# Shaping a nanobody against an XRE family regulator

Our target is an XRE family transcriptional regulator from Bacillales.

Here is its sequence: MARTVVSRVGEILKRRGMTQLQLAEKTELRPSTISEIVRDSRTVINKEHLAKIADALEIDDISELIILEKE

And our starting nanobody, numbered sequentially along the chain: EVQLVESGGGVVQPGRSLRLSCAASGFTISSAYMHWVRQAPGKGLEWIGYISRRGYTLYNPSLKSLVTISRDDSTNTLYLQMNSLRAEDTAIYYCAKDRPGRGGSVYPDEFDYWGKGTLVTVSS

Structure prediction before any mutation:
Amino acid sequence: MARTVVSRVGEILKRRGMTQLQLAEKTELRPSTISEIVRDSRTVINKEHLAKIADALEIDDISELIILEKE
Amino acid sequence: EVQLVESGGGVVQPGRSLRLSCAASGFTISSAYMHWVRQAPGKGLEWIGYISRRGYTLYNPSLKSLVTISRDDSTNTLYLQMNSLRAEDTAIYYCAKDRPGRGGSVYPDEFDYWGKGTLVTVSS
Repeated sequence: MARTVVSRVGEILKRRGMTQLQLAEKTELRPSTISEIVRDSRTVINKEHLAKIADALEIDDISELIILEKE
Repeated sequence: EVQLVESGGGVVQPGRSLRLSCAASGFTISSAYMHWVRQAPGKGLEWIGYISRRGYTLYNPSLKSLVTISRDDSTNTLYLQMNSLRAEDTAIYYCAKDRPGRGGSVYPDEFDYWGKGTLVTVSS
């Protein structure tokens, strides 16, 4: 079974009561960049974007942002 | 042992302001997301807002204009400032500590430590 890398950012935003726009403002990323990460619409993930998101969400463990799933 | 003790409740007239305090012991208050939650008579829990480890606040949209959460790290104390109080703000007010790891939840059933609450009655 192939593993896939799945974003958990959408789940975190819902849990925190935070909007994608609020996260975009905190990270200084384009809203479209946040949307693409939340939707998993691309296969490439920019490490700098993940670092900015982790910092804005005060997350120290990358496994909170992305996880491996079995498909 | 983690303890949270709320104070500052009481009877207050409509239109007045009130500041509640929550003294924390057994942990450093800035190491966790800290929350305020209230429960009006005969109602369920209503999440008011949180302050993050780094001091960022987020509020229930329905209460956003009425409340301010702050923290004093030197005294390990959490505060809730409430303005323009109304009769519907009568409730028991609780402070709560979020669990580690997945902090920042707006769902009170995910909080691991609670104070006993302080009663605020808004009445003329």

Every structure and binding outcome we discuss is computed rather than measured.

## The loops facing target Arg15, Arg16 and Glu58

We begin with three binder changes: Tyr33Phe, Ser52Gly and Arg54Lys. In this model, they appear to leave the nanobody worse at binding. Tyr33 hydrogen-bonds to target Arg16 and the Leu57 backbone, Ser52 to target Glu58, and Arg54 forms a salt bridge with target Asp55. Losing two hydroxyls may matter, but the variant cannot be placed reliably.

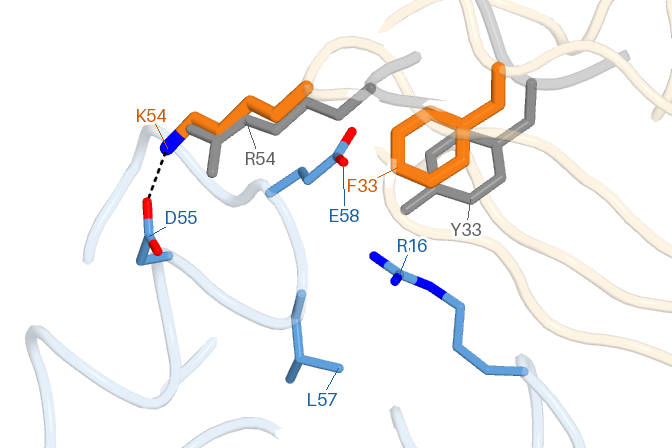
Arg54Lys and Tyr33Phe, old side chains in gray and new in orange, with target Arg16, Asp55, Leu57 and Glu58 in blue. Each close-up shows one of several predicted models, with close polar atoms joined by dashes; the text goes by what most predictions agree on, which may be fewer bonds.

For Arg102Trp and Tyr107Arg, again on the starting design, the model expects binding to fall. Arg102 pairs with target Glu11, close to the positive Arg8 and Arg15, while Tyr107 grazes target Lys14 and Arg15. The new contacts are uncertain, so we cannot blame either change.

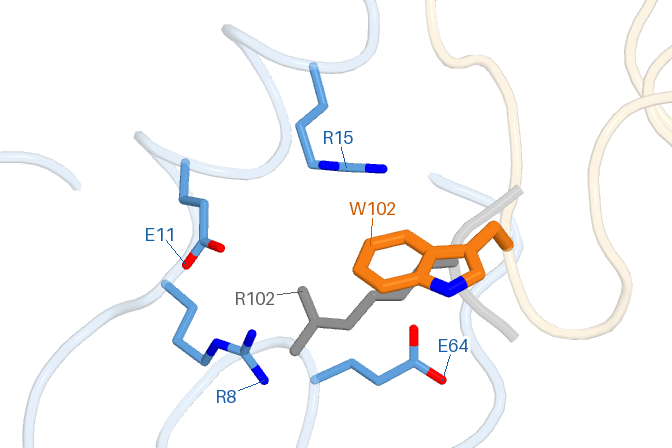
Arg102Trp among target Arg8, Glu11, Arg15 and Glu64.

Under Arg53Asn, Arg54His, Gly103Ser and Glu110Asp, predicted binding is far worse. Both arginines hold target Glu58, and Glu110 pairs with target Arg15. No clear pose emerges; perhaps the shorter side chains cannot reach their partners.

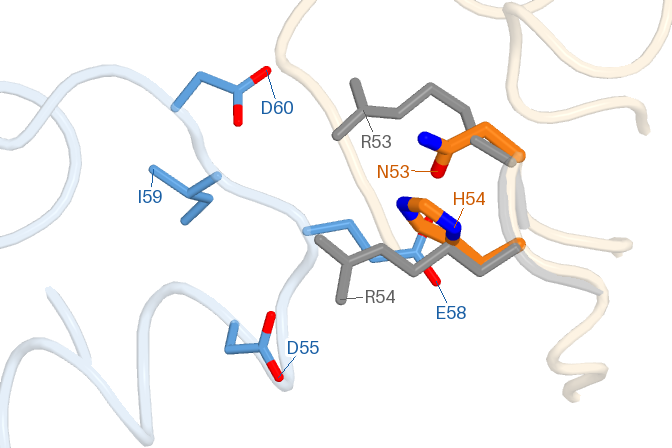
Arg54His and Arg53Asn, laid onto the earlier pose, near target Asp55 and Glu58.

Next come Tyr50Trp, Arg102Glu and Tyr107Arg, which appear to improve modelled binding. Where Tyr50 only brushes the target, Trp50 hydrogen-bonds to its Arg16 backbone and rests on Met18: an indole offers both a donor and a broad face. Glu102 trades the target Glu11 salt bridge for one with Arg15, and Arg107 makes no lasting contact. We carry all three forward as the running best.

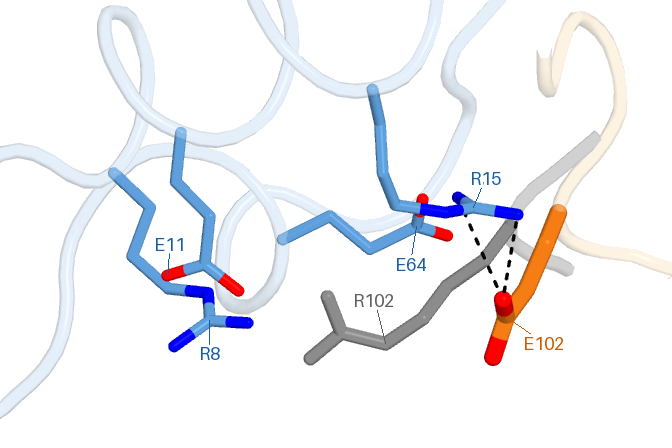
Arg102Glu with target Arg8, Glu11, Arg15 and Glu64.

## Around target Arg15 to Met18

For Trp50Glu, Leu58Asn and Glu102Arg, the model expects binding to fall sharply. Binder Trp50 and Leu58 both cover target Met18. Making both polar could leave that greasy side chain exposed, though we have no dependable structure to check.

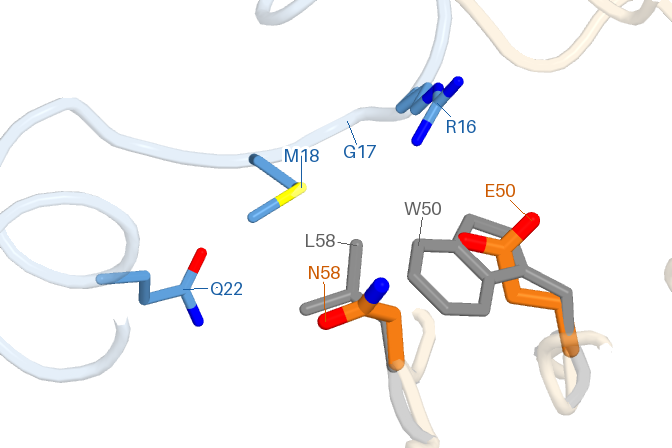
Leu58Asn and Trp50Glu, overlaid on the earlier pose, by target Arg16, Gly17, Met18 and Gln22.

Under Ser52Asn and Ser105Lys, computed binding is much worse. Ser52 hydrogen-bonds to target Glu58, and Ser105 sits against target Arg15. The variant's placement is unresolved, but larger residues may crowd these spots.

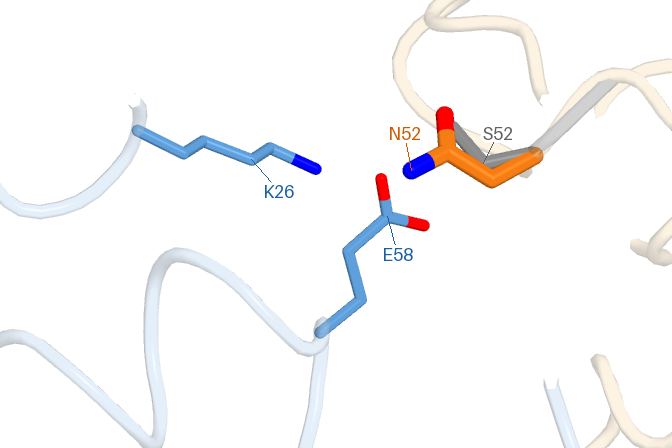
Ser52Asn, set on the earlier pose, near target Lys26 and Glu58.

Now take Tyr33Ile, Leu58Thr, Gly103Gln and Val106Tyr. In this model, they appear to leave a far poorer binder. The backbones of Gly103 and Val106 hydrogen-bond to target Arg16 and Arg15, respectively. Extra bulk might disturb that close approach, and Ile33 cannot supply tyrosine's bond to target Arg16, but the new arrangement is unclear.

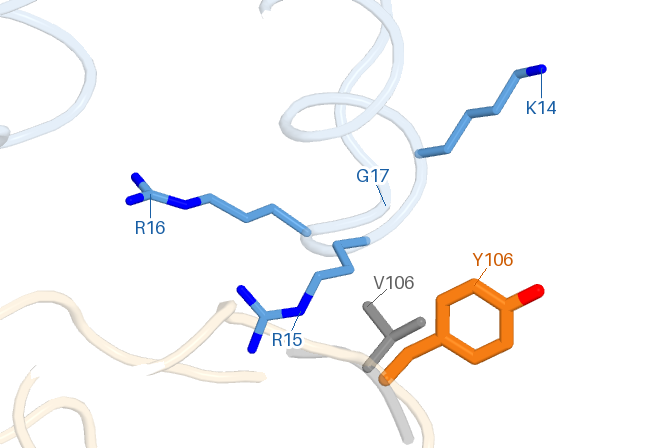
Val106Tyr, superimposed on the earlier pose, along target Lys14 to Gly17.

For Tyr33Trp, Leu58Phe and Gly103Glu, we get a predicted fall in binding. Trp33 lies against target Arg16 and Glu58 without the old hydrogen bond. Phe58 touches target Gln22 instead of Met18, and Glu103 brings its negative charge near target Glu64. The unchanged Trp50 also loses its hold on target Arg16 and Met18, which suggests the larger rings displace it.

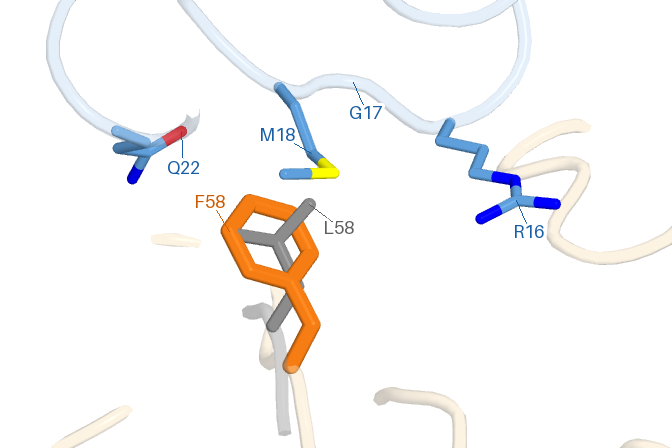
Leu58Phe beside target Arg16, Gly17, Met18 and Gln22.

Under Tyr33Phe, Arg54Lys, Gly101Lys and Val106Ile, predicted binding is better. Ile106 keeps valine's backbone bond to target Arg15 and extends its packing from Arg16 to Gly17. Phe33 leans on target Arg16 in place of hydrogen-bonding, and Lys101 skims target Asp61 and Glu64. Better packing may outweigh the salt bridges lost at binder positions 54 and 110. All four join the running best, including two that were part of a losing set in round one.

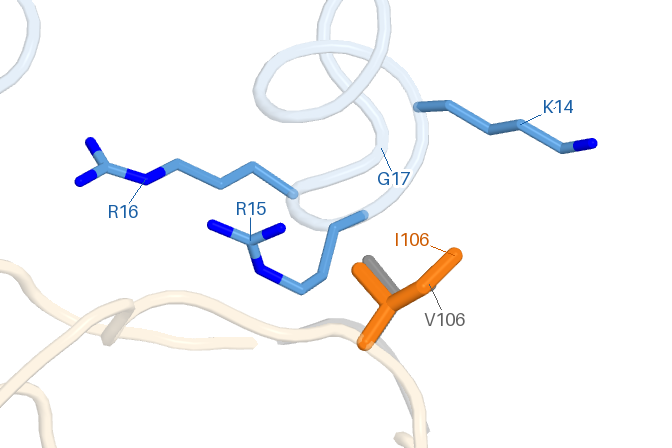
Val106Ile against target Lys14, Arg15, Arg16 and Gly17.

## Target Asp55 and Glu58, and the charges near Arg15

The next round brings Phe33Leu, Arg53Gln and Gly103Lys, which appear to weaken modelled binding greatly. Phe33 and Gly103 both meet target Arg16, while Arg53 lies along target Glu58. Without a trustworthy pose, we can only suspect the lost ring, or moving positive charge from an acidic neighbourhood to a basic one.

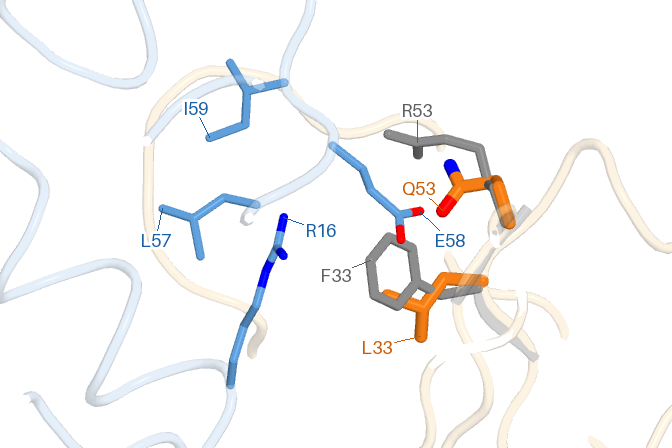
Arg53Gln and Phe33Leu, laid onto the earlier pose, with target Arg16, Leu57 and Glu58.

For Lys54His, Glu102Asn and Ile106Glu, the model expects a steep drop in binding. In the running best, Lys54 bonds to the target Asp55 backbone, Glu102 now pairs with target Arg8, and Ile106 covers target Arg16 and Gly17. Each change could undo one of these, although the variant's own contacts remain unknown.

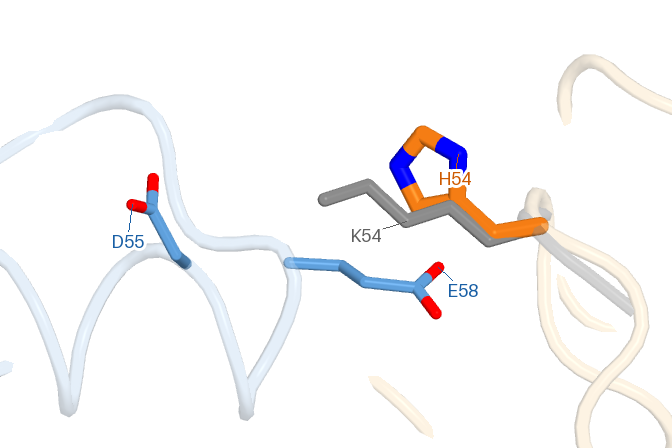
Lys54His, overlaid on the earlier pose, beside target Asp55 and Glu58.

Under Glu102Arg and Asp112Glu, computed binding is better. Arg102 gives up the salt bridge to target Arg8 and keeps lying against target Arg15, despite their like charges. Position 112 has no steady contact before or after. The contacts do not explain this gain, and both changes go forward.

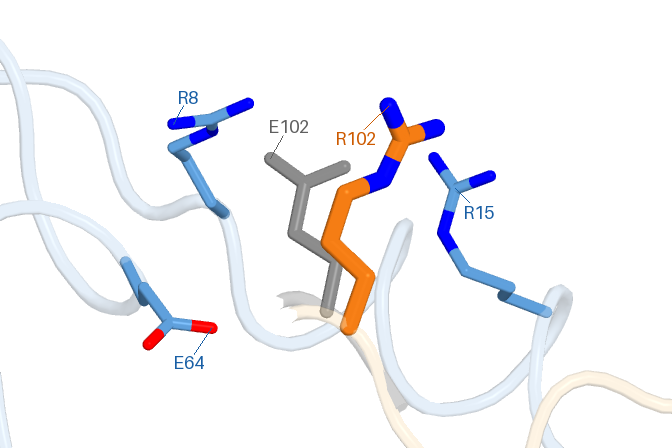
Glu102Arg among target Arg8, Arg15 and Glu64.

Now consider Trp50Tyr, Lys54Arg, Lys101Gly and Ile106Pro. In this model, they appear to leave binding far weaker. We lose the indole that contacts target Arg16 and Met18. Proline also lacks a backbone NH, which could break position 106's pairing with target Arg15. Both are only possible causes, since the pose is uncertain.

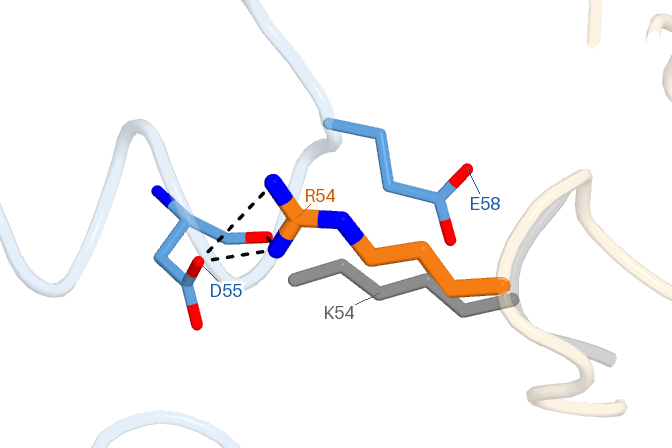
Lys54Arg with target Asp55 and Glu58.

For Trp50Met, Lys54Asn, Leu58Ser and Arg102Lys, binding is expected to fall a long way. Met50 and Ser58 let go of the target's Arg16 to Met18 stretch. Asn54 keeps target Glu58 but loses Asp55, with which Lys54 by now forms a salt bridge. Lys102 gains backbone hydrogen bonds to target Arg15 and Glu64, apparently too little to compensate.

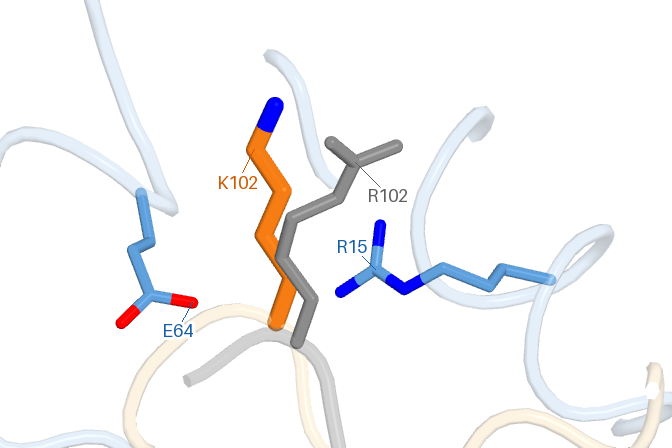
Arg102Lys near target Arg15 and Glu64.

Under Lys54Arg and Gly104Asp, predicted binding is far worse. Yet Arg54 reproduces lysine's contacts, and Asp104 adds a salt bridge and a backbone bond to target Arg16, which glycine only grazes. Next door, however, Gly103 loses its own bond to that arginine. The loop may need glycine's flexibility more than another charge pair.

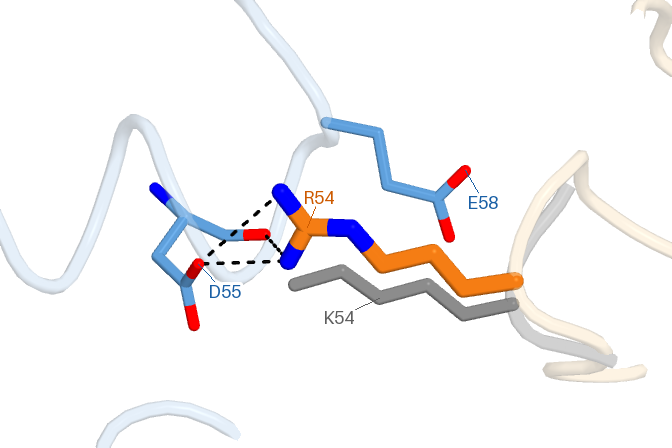
Lys54Arg facing target Asp55 and Glu58.

## CDR2 and the target loop at Gly17

Next are Ser52Gly, Leu58Phe, Ile106Pro and Glu110Asp, which appear to leave a much poorer binder in this model. They remove the hydroxyl that meets target Glu58, alter both residues covering target Gly17, and shorten the acid that is again paired with target Arg15. With no convincing pose, we cannot separate these effects.

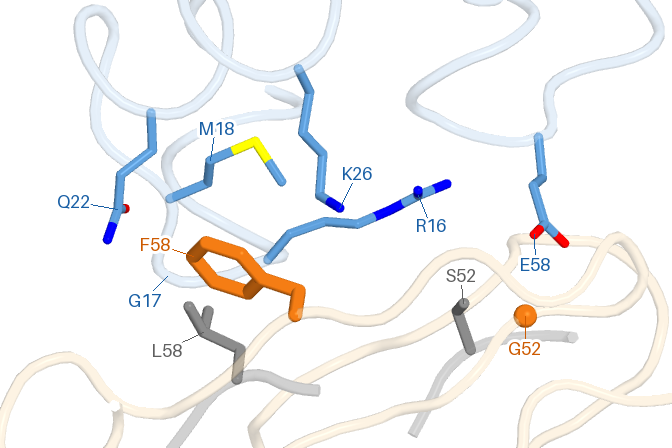
Leu58Phe and Ser52Gly with target Gly17, Met18, Gln22, Lys26 and Glu58.

For Lys54Arg, Leu58Asn, Asp98Gly and Arg107Tyr, the model expects binding to rise. Asn58 exchanges leucine's packing for hydrogen bonds to target Gln22 and the backbones of Arg16 and Gly17; an amide, both donor and acceptor, suits such a loop. Tyr107 settles against target Arg15, where arginine had no steady hold. Arg54 keeps lysine's contacts, and position 98 stays out of contact. Gly103's bond to target Arg16 disappears here too, so that loss alone need not be decisive. All four enter the running best.

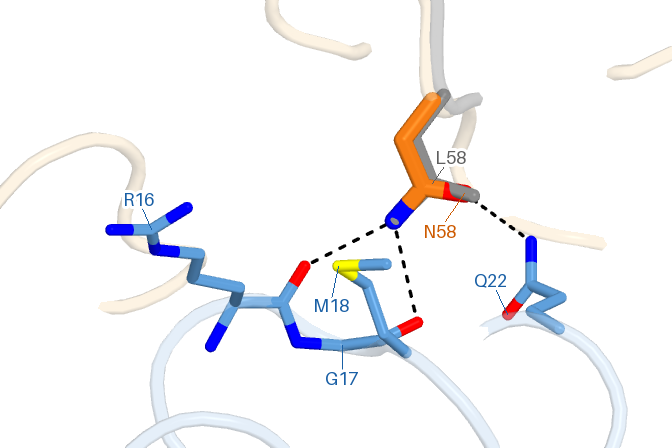
Leu58Asn beside target Arg16, Gly17, Met18 and Gln22.

Under Trp50Phe and Gly104Gln, computed binding is much worse. Phenylalanine cannot donate tryptophan's hydrogen bond to the target Arg16 backbone, and glutamine adds bulk where glycine skirts target Arg15 and Arg16. Either could be responsible, as the model cannot place this variant securely.

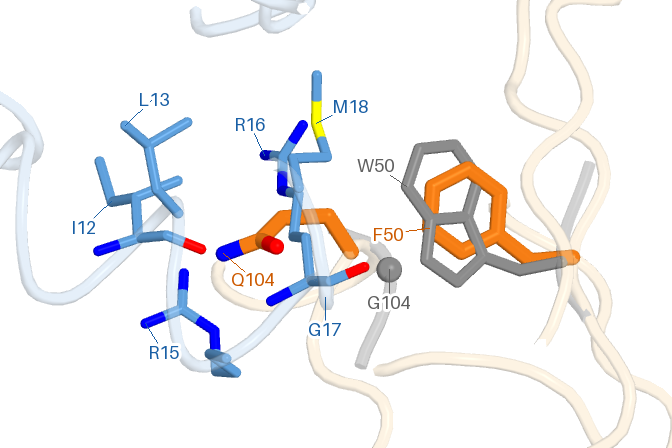
Gly104Gln and Trp50Phe, set on the earlier pose, near target Arg15 to Met18.

Then we have Phe33Tyr, Trp50Tyr, Arg54Lys and Ile106Val, which appear to reduce modelled binding severely. Phe33, Trp50 and Ile106 all press on target Arg16, while Arg54 holds target Asp55 and Glu58. Returning the first three to their starting residues may loosen that cluster, though no reliable pose confirms it.

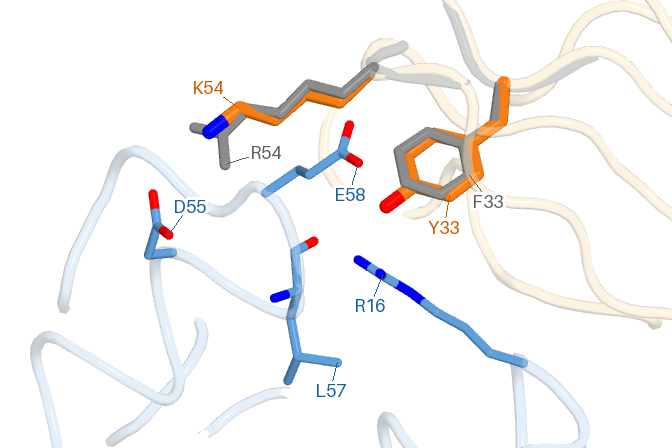
Arg54Lys and Phe33Tyr, overlaid on the earlier pose, with target Arg16, Asp55, Leu57 and Glu58.

## The whole interface

Our overall best comes from round seventeen and is predicted to bind far better than the start. It carries Tyr33Phe, Tyr50Trp, Leu58Asn, Asp98Gly, Gly101Lys, Val106Ile and Asp112Glu, and its interface is modelled with confidence.

Here is its sequence: EVQLVESGGGVVQPGRSLRLSCAASGFTISSAFMHWVRQAPGKGLEWIGWISRRGYTNYNPSLKSLVTISRDDSTNTLYLQMNSLRAEDTAIYYCAKGRPKRGGSIYPDEFEYWGKGTLVTVSS

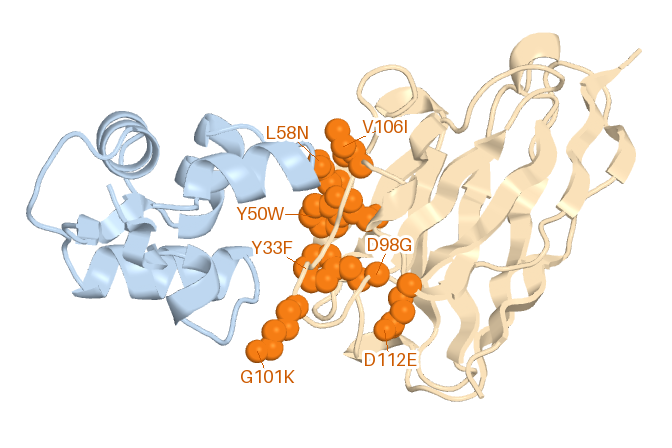
The final complex, target in pale blue and binder in pale orange, with side chains that differ from the start as orange spheres.

So what does this target want? Changes always come in groups here, so preferences at single positions are inferences. Around target Arg16 to Met18, the predictions favor packing combined with bonds to the backbone: phenylalanine at binder position 33, tryptophan at 50, isoleucine at 106 and, with Trp50 present, asparagine at 58.

At target Asp55 and Glu58, they favor a small hydroxyl at binder position 52, arginine at 53 and a long positive side chain at 54. Lys101 adds a salt bridge to target Asp61. Against target Arg15, they favor packing from Arg102, Ser105 and Tyr107, with Glu110 supplying the opposite charge.

They disfavor every tested combination that replaces binder Trp50, Ser52, Arg53, Gly103 or Gly104, shortens Glu110, or puts proline, tyrosine or glutamate at 106. And they do not reliably reward an extra salt bridge: what they seem to favor most is a close fit around target Arg15 and Arg16, with the binder's glycine pair intact.